The starting design was a 94-residue minibinder that laid its first strand along an exposed strand of the target, an ACT domain-containing protein from Alphaproteobacteria, and rested two helices against the neighbouring surface. All structures and outcomes described here were computed, and none was measured in an experiment.

Target sequence: MTAFLGASPVSNYQIVSCFSVSAAVDPSVMPRVMAVFAQLGFVPDKWYSTIDGLDGDKLIIDIQMGGLNGSQAEHLAQSIRQIVQVDTVLTSEKRPLATLAHD

Starting design: MKRRFKFYIEFGNPLGGPLPASEKIQRILSAIFEFIAKFMMFKSPETIKELEKEIDKLMEELGFSEEEKKEVKEFVKALIEGAISFTKEFEKEQ

Structure prediction before any mutation:
Amino acid sequence: MTAFLGASPVSNYQIVSCFSVSAAVDPSVMPRVMAVFAQLGFVPDKWYSTIDGLDGDKLIIDIQMGGLNGSQAEHLAQSIRQIVQVDTVLTSEKRPLATLAHD
Amino acid sequence: MKRRFKFYIEFGNPLGGPLPASEKIQRILSAIFEFIAKFMMFKSPETIKELEKEIDKLMEELGFSEEEKKEVKEFVKALIEGAISFTKEFEKEQ
Repeated sequence: MTAFLGASPVSNYQIVSCFSVSAAVDPSVMPRVMAVFAQLGFVPDKWYSTIDGLDGDKLIIDIQMGGLNGSQAEHLAQSIRQIVQVDTVLTSEKRPLATLAHD
Repeated sequence: MKRRFKFYIEFGNPLGGPLPASEKIQRILSAIFEFIAKFMMFKSPETIKELEKEIDKLMEELGFSEEEKKEVKEFVKALIEGAISFTKEFEKEQ
């Protein structure tokens, strides 16, 4: 049967946590967000940062990490929100489409 | 051409293969990720030497093959070059 559709490579995670961070354009933001993960011994699966927004005045950081439970994801999000230059942190979960590739 | 910044890293399995990566690769990636966070924050040239020593030591302890060591070193080299580029995008050039 067909198992395709623009999905990421095969993943064994049941849940992938997604963090969307919007912050002031400041060189200290990205390493401070990285440190939130690193100090807990976490390594994100994917990290994407760009300067975007309507006028190019926002640093956007999109992070995906599998294997986190809800408490861990909430703790990470709250820690990121405490960074002074961070405006918003949106969290979501996704179920990898790779579960469609078997059975 | 705008002053756009893009920084994209796939730490999950930079050597290819499924997620999650093997335990030994995850351990080395944890050390590398911790280093890059410190390097981008403090921008100290001495930390590059410290990373190289730590990565070599960890790869020996974790039993990496010579091919695996080569791949990790290439990943680290590319990552350090990207981090230096990031620094230049936000600050005056040195």

Binder F5, F7, I9, F11 and G12 made backbone hydrogen bonds along the target stretch from D45 to I51. On the binder's first helix, F33, I36, A37, M40 and M41 covered a largely nonpolar patch around target M30, P31 and M34. On its third helix, F86 met target M30, and F90 reached target V25, D26, P27 and I51. Each round mutated the binder and compared the result with the working design, the best one up to that point.

The first round made E10D+V72T. Binder E10, on the pairing strand, had rested against target K46, while V72 in the third helix had no lasting target contact. The pair was predicted to diminish binding sharply, and no reliable pose emerged. Aspartate shortens the acid's reach and threonine adds polarity to a nonpolar position, but their effects could not be separated.

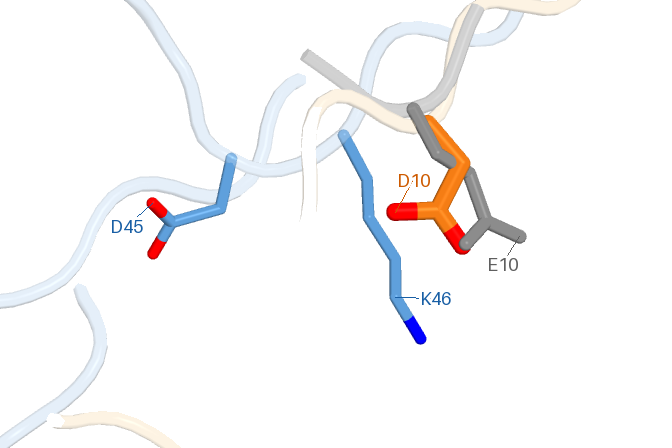
E10D beside target D45 and K46, with the old side chain in gray, the new one in orange and target residues in blue. These views use one predicted model apiece and draw its polar contacts as dashes; a bond that most other predictions lack is treated as absent in the text.

Round two tried K6E+E10D+P45E. Binder K6 had only grazed target Y48, S49 and T50, E10 lay against target K46, and P45 in the second helix made no stable contact. Predicted binding diminished. E6 gained a hydrogen bond to target Y48, D10 a backbone bond to target A3, and binder R3 a salt bridge to target D52. However, binder F5 and L19 lost their backbone bonds to target I51 and N12, respectively, which may have outweighed those gains.

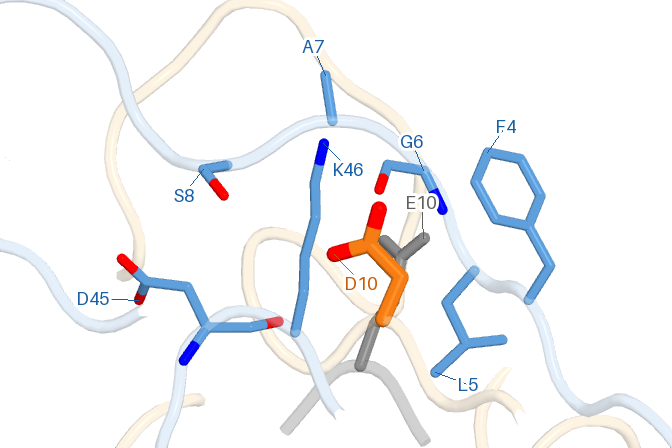
E10D with target D45, K46 and the stretch from F4 to S8.

Next came P18L+A37V. Binder loop residue P18 had brushed target V10, and A37 sat against target M34. This combination was predicted to diminish binding greatly, leaving no dependable pose. Removing proline can loosen a loop, and valine is less comfortable in a helix than alanine, though neither explanation could be checked against contacts.

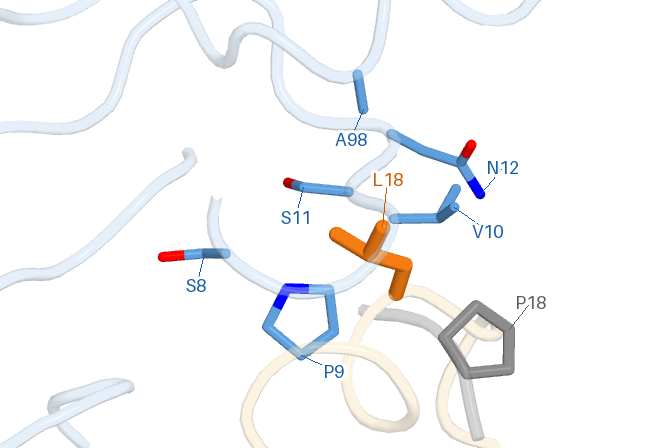
P18L overlaid on the earlier pose, near target S8 to N12.

In R3I+L19Y+A37L, the binder's R3 had scarcely reached target I51. L19 had made a backbone bond to target N12 and touched Y13 and D45, while A37 met target M34. Again the models predicted a steep drop in binding. With three mutations and no trustworthy pose, the cause remained open.

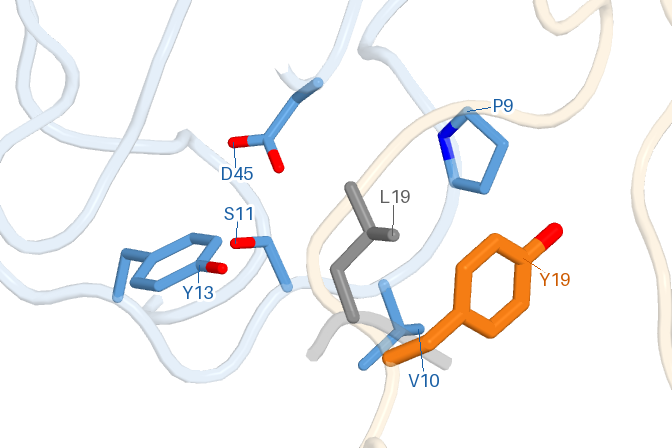
L19Y overlaid on the earlier pose, with target P9, V10, S11, Y13 and D45.

Round five changed the third helix with F90L+E91I. Binder F90 had spanned target V25, D26, P27 and I51, whereas E91 had no persistent contact. Together they were predicted to boost binding, and the variant became the working design. L90 kept target P27 and I51, and I91 lightly touched P27. Binder F86 gained target S49 and T50, and F11 gained target P44, although the binder loop lost contacts with target N12 and Y13. The smaller leucine may have let the helix settle closer to the target strand, but the credit belonged to the pair.

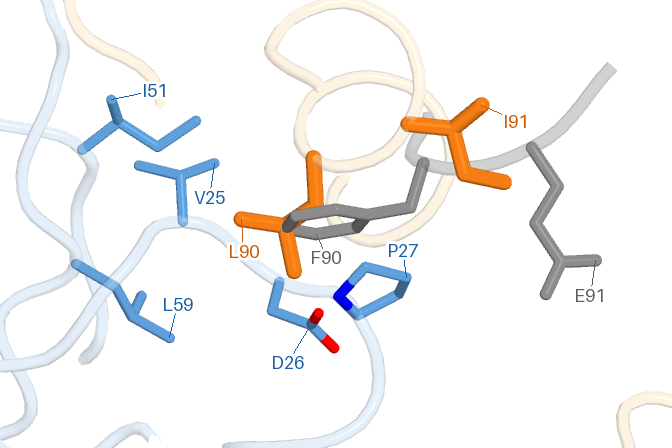
F90L+E91I with target V25, D26, P27, I51 and L59.

E10D+G16K followed. Binder E10 now touched target F4 and K46, and loop residue G16 had no regular partner. The mutations were predicted to diminish binding. The pose shifted, D10 formed a salt bridge with target K46 but no longer reached F4, and K16 found no partner. A new charge pair was evidently not enough, and losing glycine's flexibility may have strained the loop.

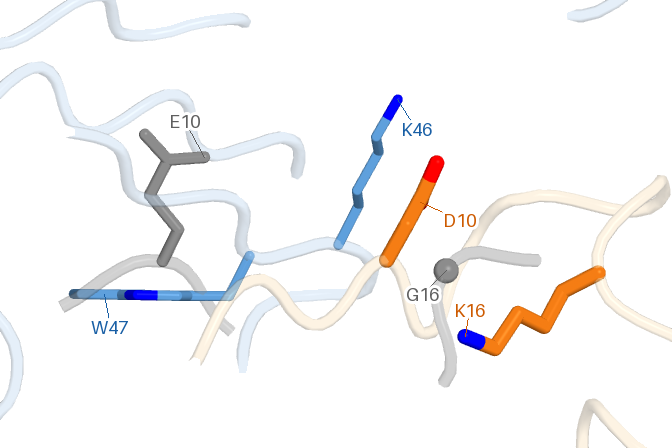
E10D+G16K near target K46 and W47, with the old binder overlaid on the new pose.

Round seven introduced F11H+P18E. Binder F11, just past the strand, had lain against target V43 and P44 and bonded to the D45 backbone; P18 had no sustained contact. Predicted binding was essentially unchanged, and the working design was retained. Neither new residue held a target contact, and the binder adopted a different pose, so the tie was poor evidence that histidine could do the job of phenylalanine.

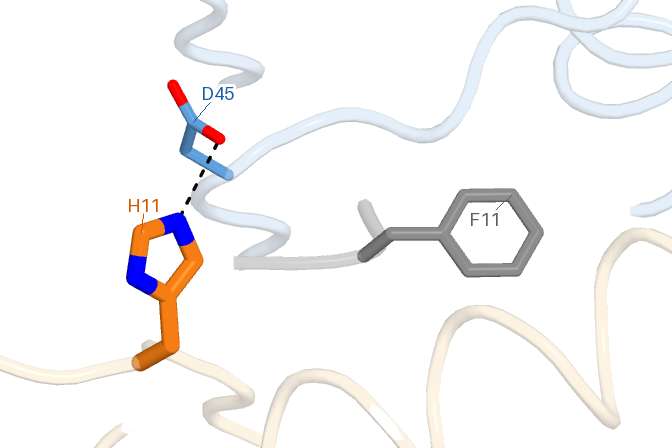
F11H near target D45, with the old binder overlaid on the new pose.

I36L+L90M exchanged nonpolar residues on two helices. Binder I36 was by now only skimming target M34, and L90 touched target P27 and I51. The exchange left predicted binding about level and was not kept. L36 met target M34 more fully, while M90 touched target V25, D26 and P27 but gave up I51, and binder F11 lost target P44. Gains and losses plausibly cancelled.

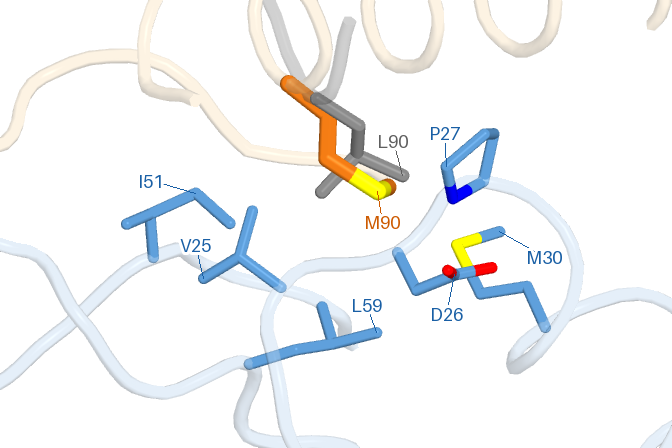
L90M among target V25, D26, P27, M30, I51 and L59.

Round nine altered two aromatics with F5W+F33Y. Binder F5 had made a backbone hydrogen bond to target T50, and F33 had nestled among target M34, F37, A38, V43 and P44. Binding was predicted to diminish severely. In a shifted pose, W5 spread over target Y48, S49, T50 and D62, while Y33 retained only M34 and A38. Tyrosine's hydroxyl may have suited that nonpolar pocket poorly, or the bulky W5 may have displaced the strand.

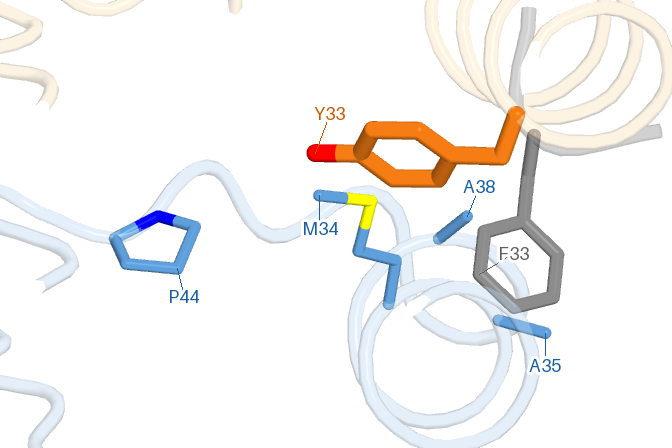
F33Y with target M34, A35, A38 and P44, the old binder overlaid on the new pose.

L19G+F33W revisited the pocket held by binder F33, and also changed L19, which now only brushed target A7, S8, P9 and S11. The prediction was for diminished binding. W33 reached target W47 but lost F37, G19 made no lasting contact, and binder F11 lost target P44. The larger ring or a floppier loop could have been responsible.

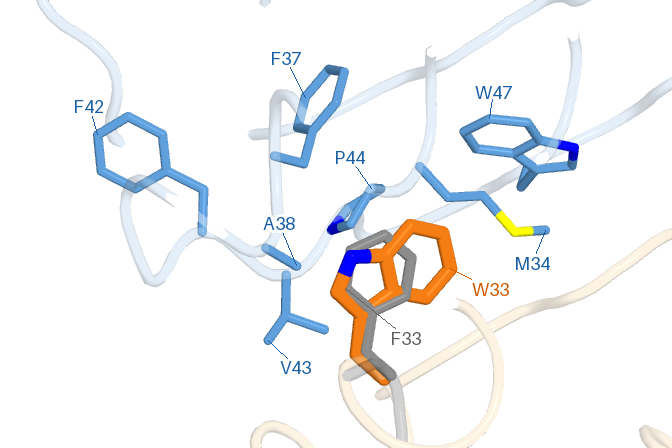
F33W among target M34, F37, A38, V43, P44 and W47.

Round eleven combined F5R+K6E+E10D on the strand. Binder F5 had its backbone bond to target T50, K6 lay against target Y48, and E10 touched target F4 and K46. The trio was predicted to boost binding and was carried forward. As the pose shifted, R5 kept the T50 bond and added both backbone pairing and side-chain contact with target I51. E6 hydrogen-bonded to target Y48, D10 stayed against K46, and binder L90 gained target V25. Round two had included K6E+E10D but lost the I51 bond, so fuller strand pairing was a plausible difference. The background had also changed, however, so F5R was not isolated.

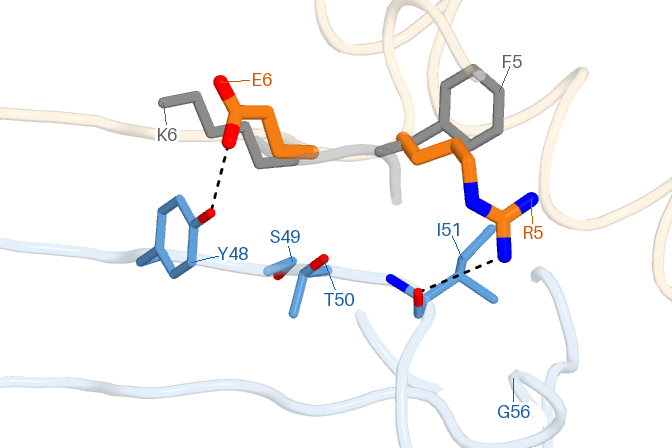
F5R and K6E alongside target Y48, S49, T50, I51 and G56.

Then came A37I+E93L. Binder A37 had touched target M34, and E93, late in the third helix, lay against target V25 and I51. A boost in binding was predicted, making this the working design. The pose shifted, with I37 against target M34 and L93 against I51. Replacing a charge beside nonpolar residues with leucine probably suited that surface. Isoleucine offered M34 more surface too, but valine and leucine at position 37 had appeared in unfavorable combinations, so size alone was no explanation.

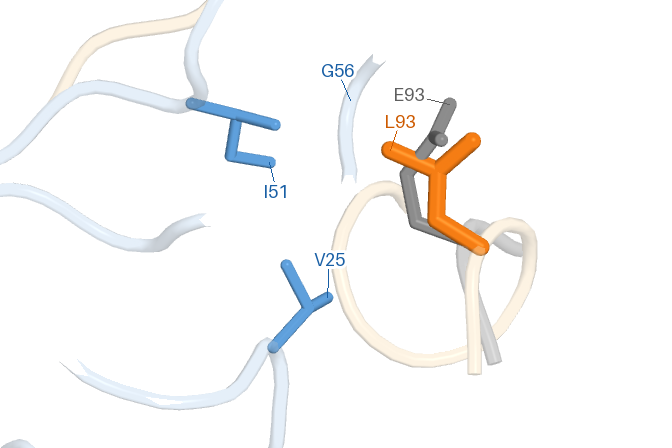
E93L near target V25, I51 and G56.

Round thirteen tested L29Y+F33W in the first helix, where binder L29 had grazed target V43 and F33 still occupied its pocket. Predicted binding held about steady, and neither mutation was adopted. Y29 remained marginal. W33 again traded target F37 for W47, this time also hydrogen-bonding to the target M34 backbone. Tryptophan thus seemed tolerable here, hinting that L19G had contributed to the loss in round ten.

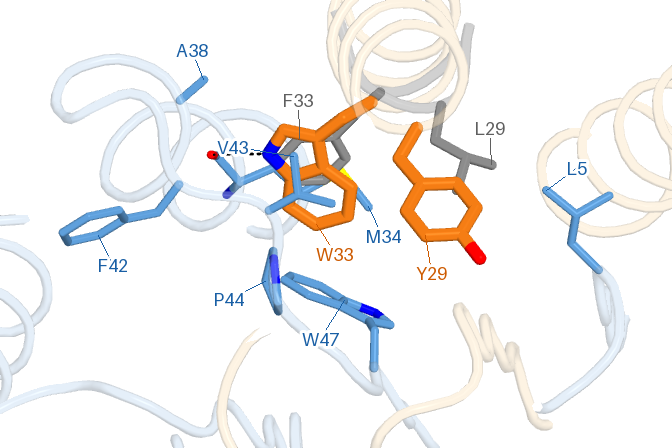
F33W and L29Y with target M34, A38, V43, P44 and W47.

F7K+F11Y changed two residues along the paired edge. Binder F7 had contacted target M30 and W47 and bonded to the S49 backbone, while F11 touched target V43 and bonded to D45. These mutations were predicted to diminish binding drastically, and no credible pose was found. Burying a lysine charge between methionine and tryptophan was the likelier problem, although tyrosine's hydroxyl may have contributed.

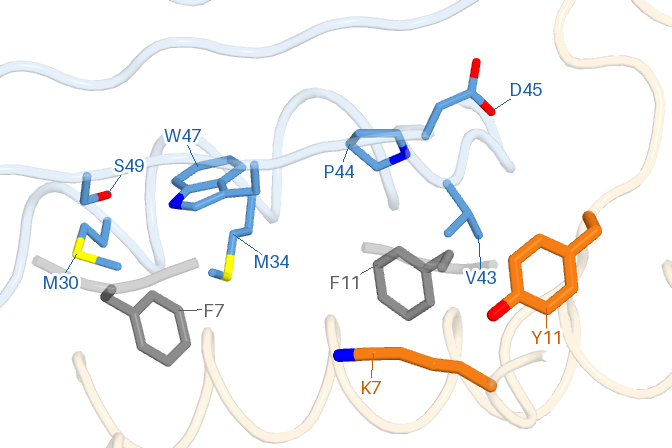
F7K+F11Y overlaid on the earlier pose, with target M30, M34, V43, D45, W47 and S49.

Round fifteen made F11I+F33M, replacing two binder rings that both touched target V43, with F33 also covering target M34, F37, A38 and P44. Modelled binding diminished greatly. The pose shifted, I11 touched target W47 in place of V43 and D45, and M33 lost target F37. Binder E6 also lost target Y48, and F7 lost target W47. Nonpolar character alone seemed insufficient, perhaps because one or both flat rings helped position the strand.

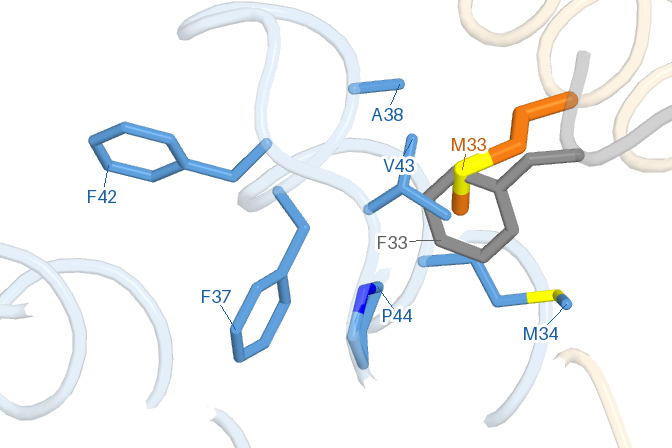
F33M among target M34, F37, A38, F42, V43 and P44.

In L15V+I37R, binder loop residue L15 had no consistent contact, and I37 had rested on target M34. A large loss of binding was predicted. The binder took a different pose, with R37 against target A38 and V15 still unengaged. A long, charged side chain probably fitted poorly on the nonpolar patch around M34.

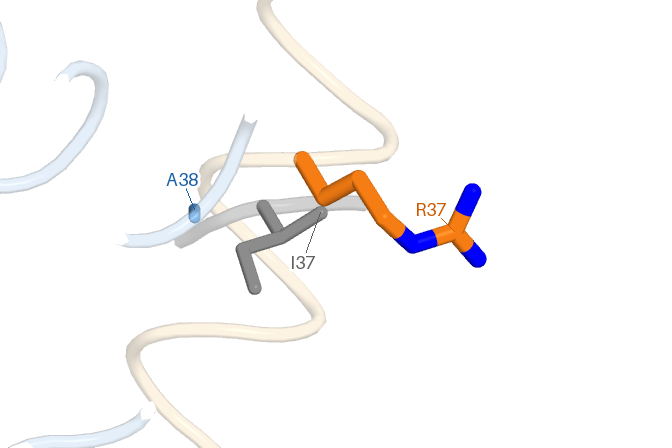
I37R near target A38, with the old binder overlaid on the new pose.

Round seventeen tried L15M+T87M. Binder L15 had no stable partner, and T87 in the third helix only skirted target P27. No appreciable change in binding was predicted, so the working design stood. M15 stayed unengaged and M87 just reached target M30, while binder F7 lost target M30 and Q94 lost target P27. Both positions were probably too peripheral for these swaps to matter much.

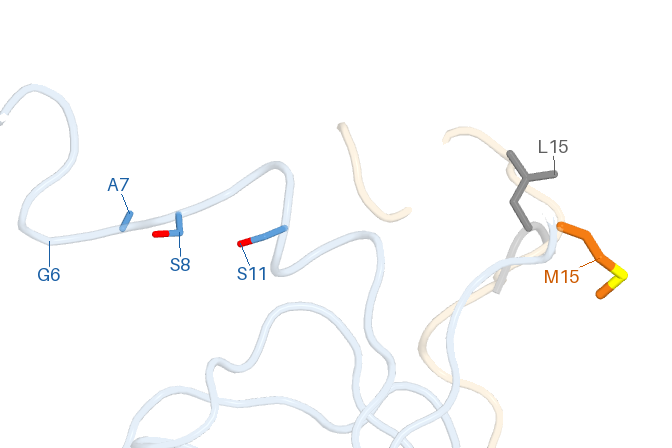
L15M near target G6, A7, S8 and S11.

The best design overall was the one from round twelve, carrying F5R+K6E+E10D+A37I+F90L+E91I+E93L. It was predicted to bind far better than the starting design, with a confidently modelled interface.

Final design: MKRRREFYIDFGNPLGGPLPASEKIQRILSAIFEFIIKFMMFKSPETIKELEKEIDKLMEELGFSEEEKKEVKEFVKALIEGAISFTKELIKLQ

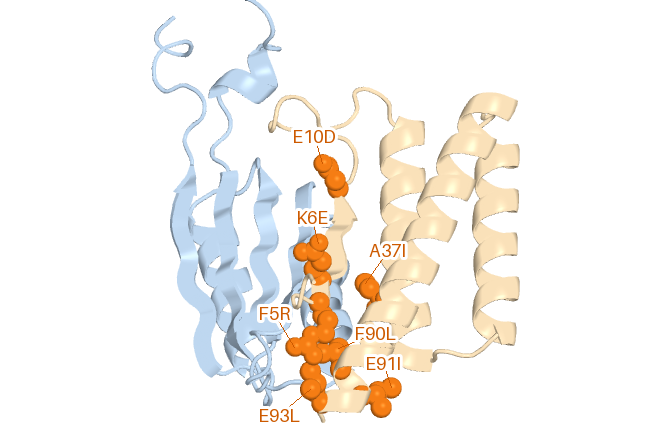
The whole final complex, with the target pale blue, the binder pale orange and side chains that differ from the start as orange spheres.

Taken together, the predictions favored a binder strand paired with the target backbone from D45 to I51. Along it, they favored arginine at binder position 5 against target I51, glutamate at 6 bonding to target Y48, and phenylalanines at 7 and 11 against target M30, W47 and V43. Aspartate at 10 was compatible with target K46 but showed no benefit of its own.

Beside the strand, the preferred surface was nonpolar. Binder F33 filled the pocket between target M34 and P44, with tryptophan apparently tolerated, while I37, M40 and M41 covered target M30, P31 and M34. Binder F86 bridged target M30 and the strand, and leucines at 90 and 93 covered the target V25, P27 and I51 region, with methionine a plausible alternative at 90. Because the mutations came in groups, the cautions were also inferences: the predictions argued against charge at binder positions 7 and 37, a hydroxyl at 33, removing the rings at 11 and 33 together, and trading strand pairing for scattered polar contacts.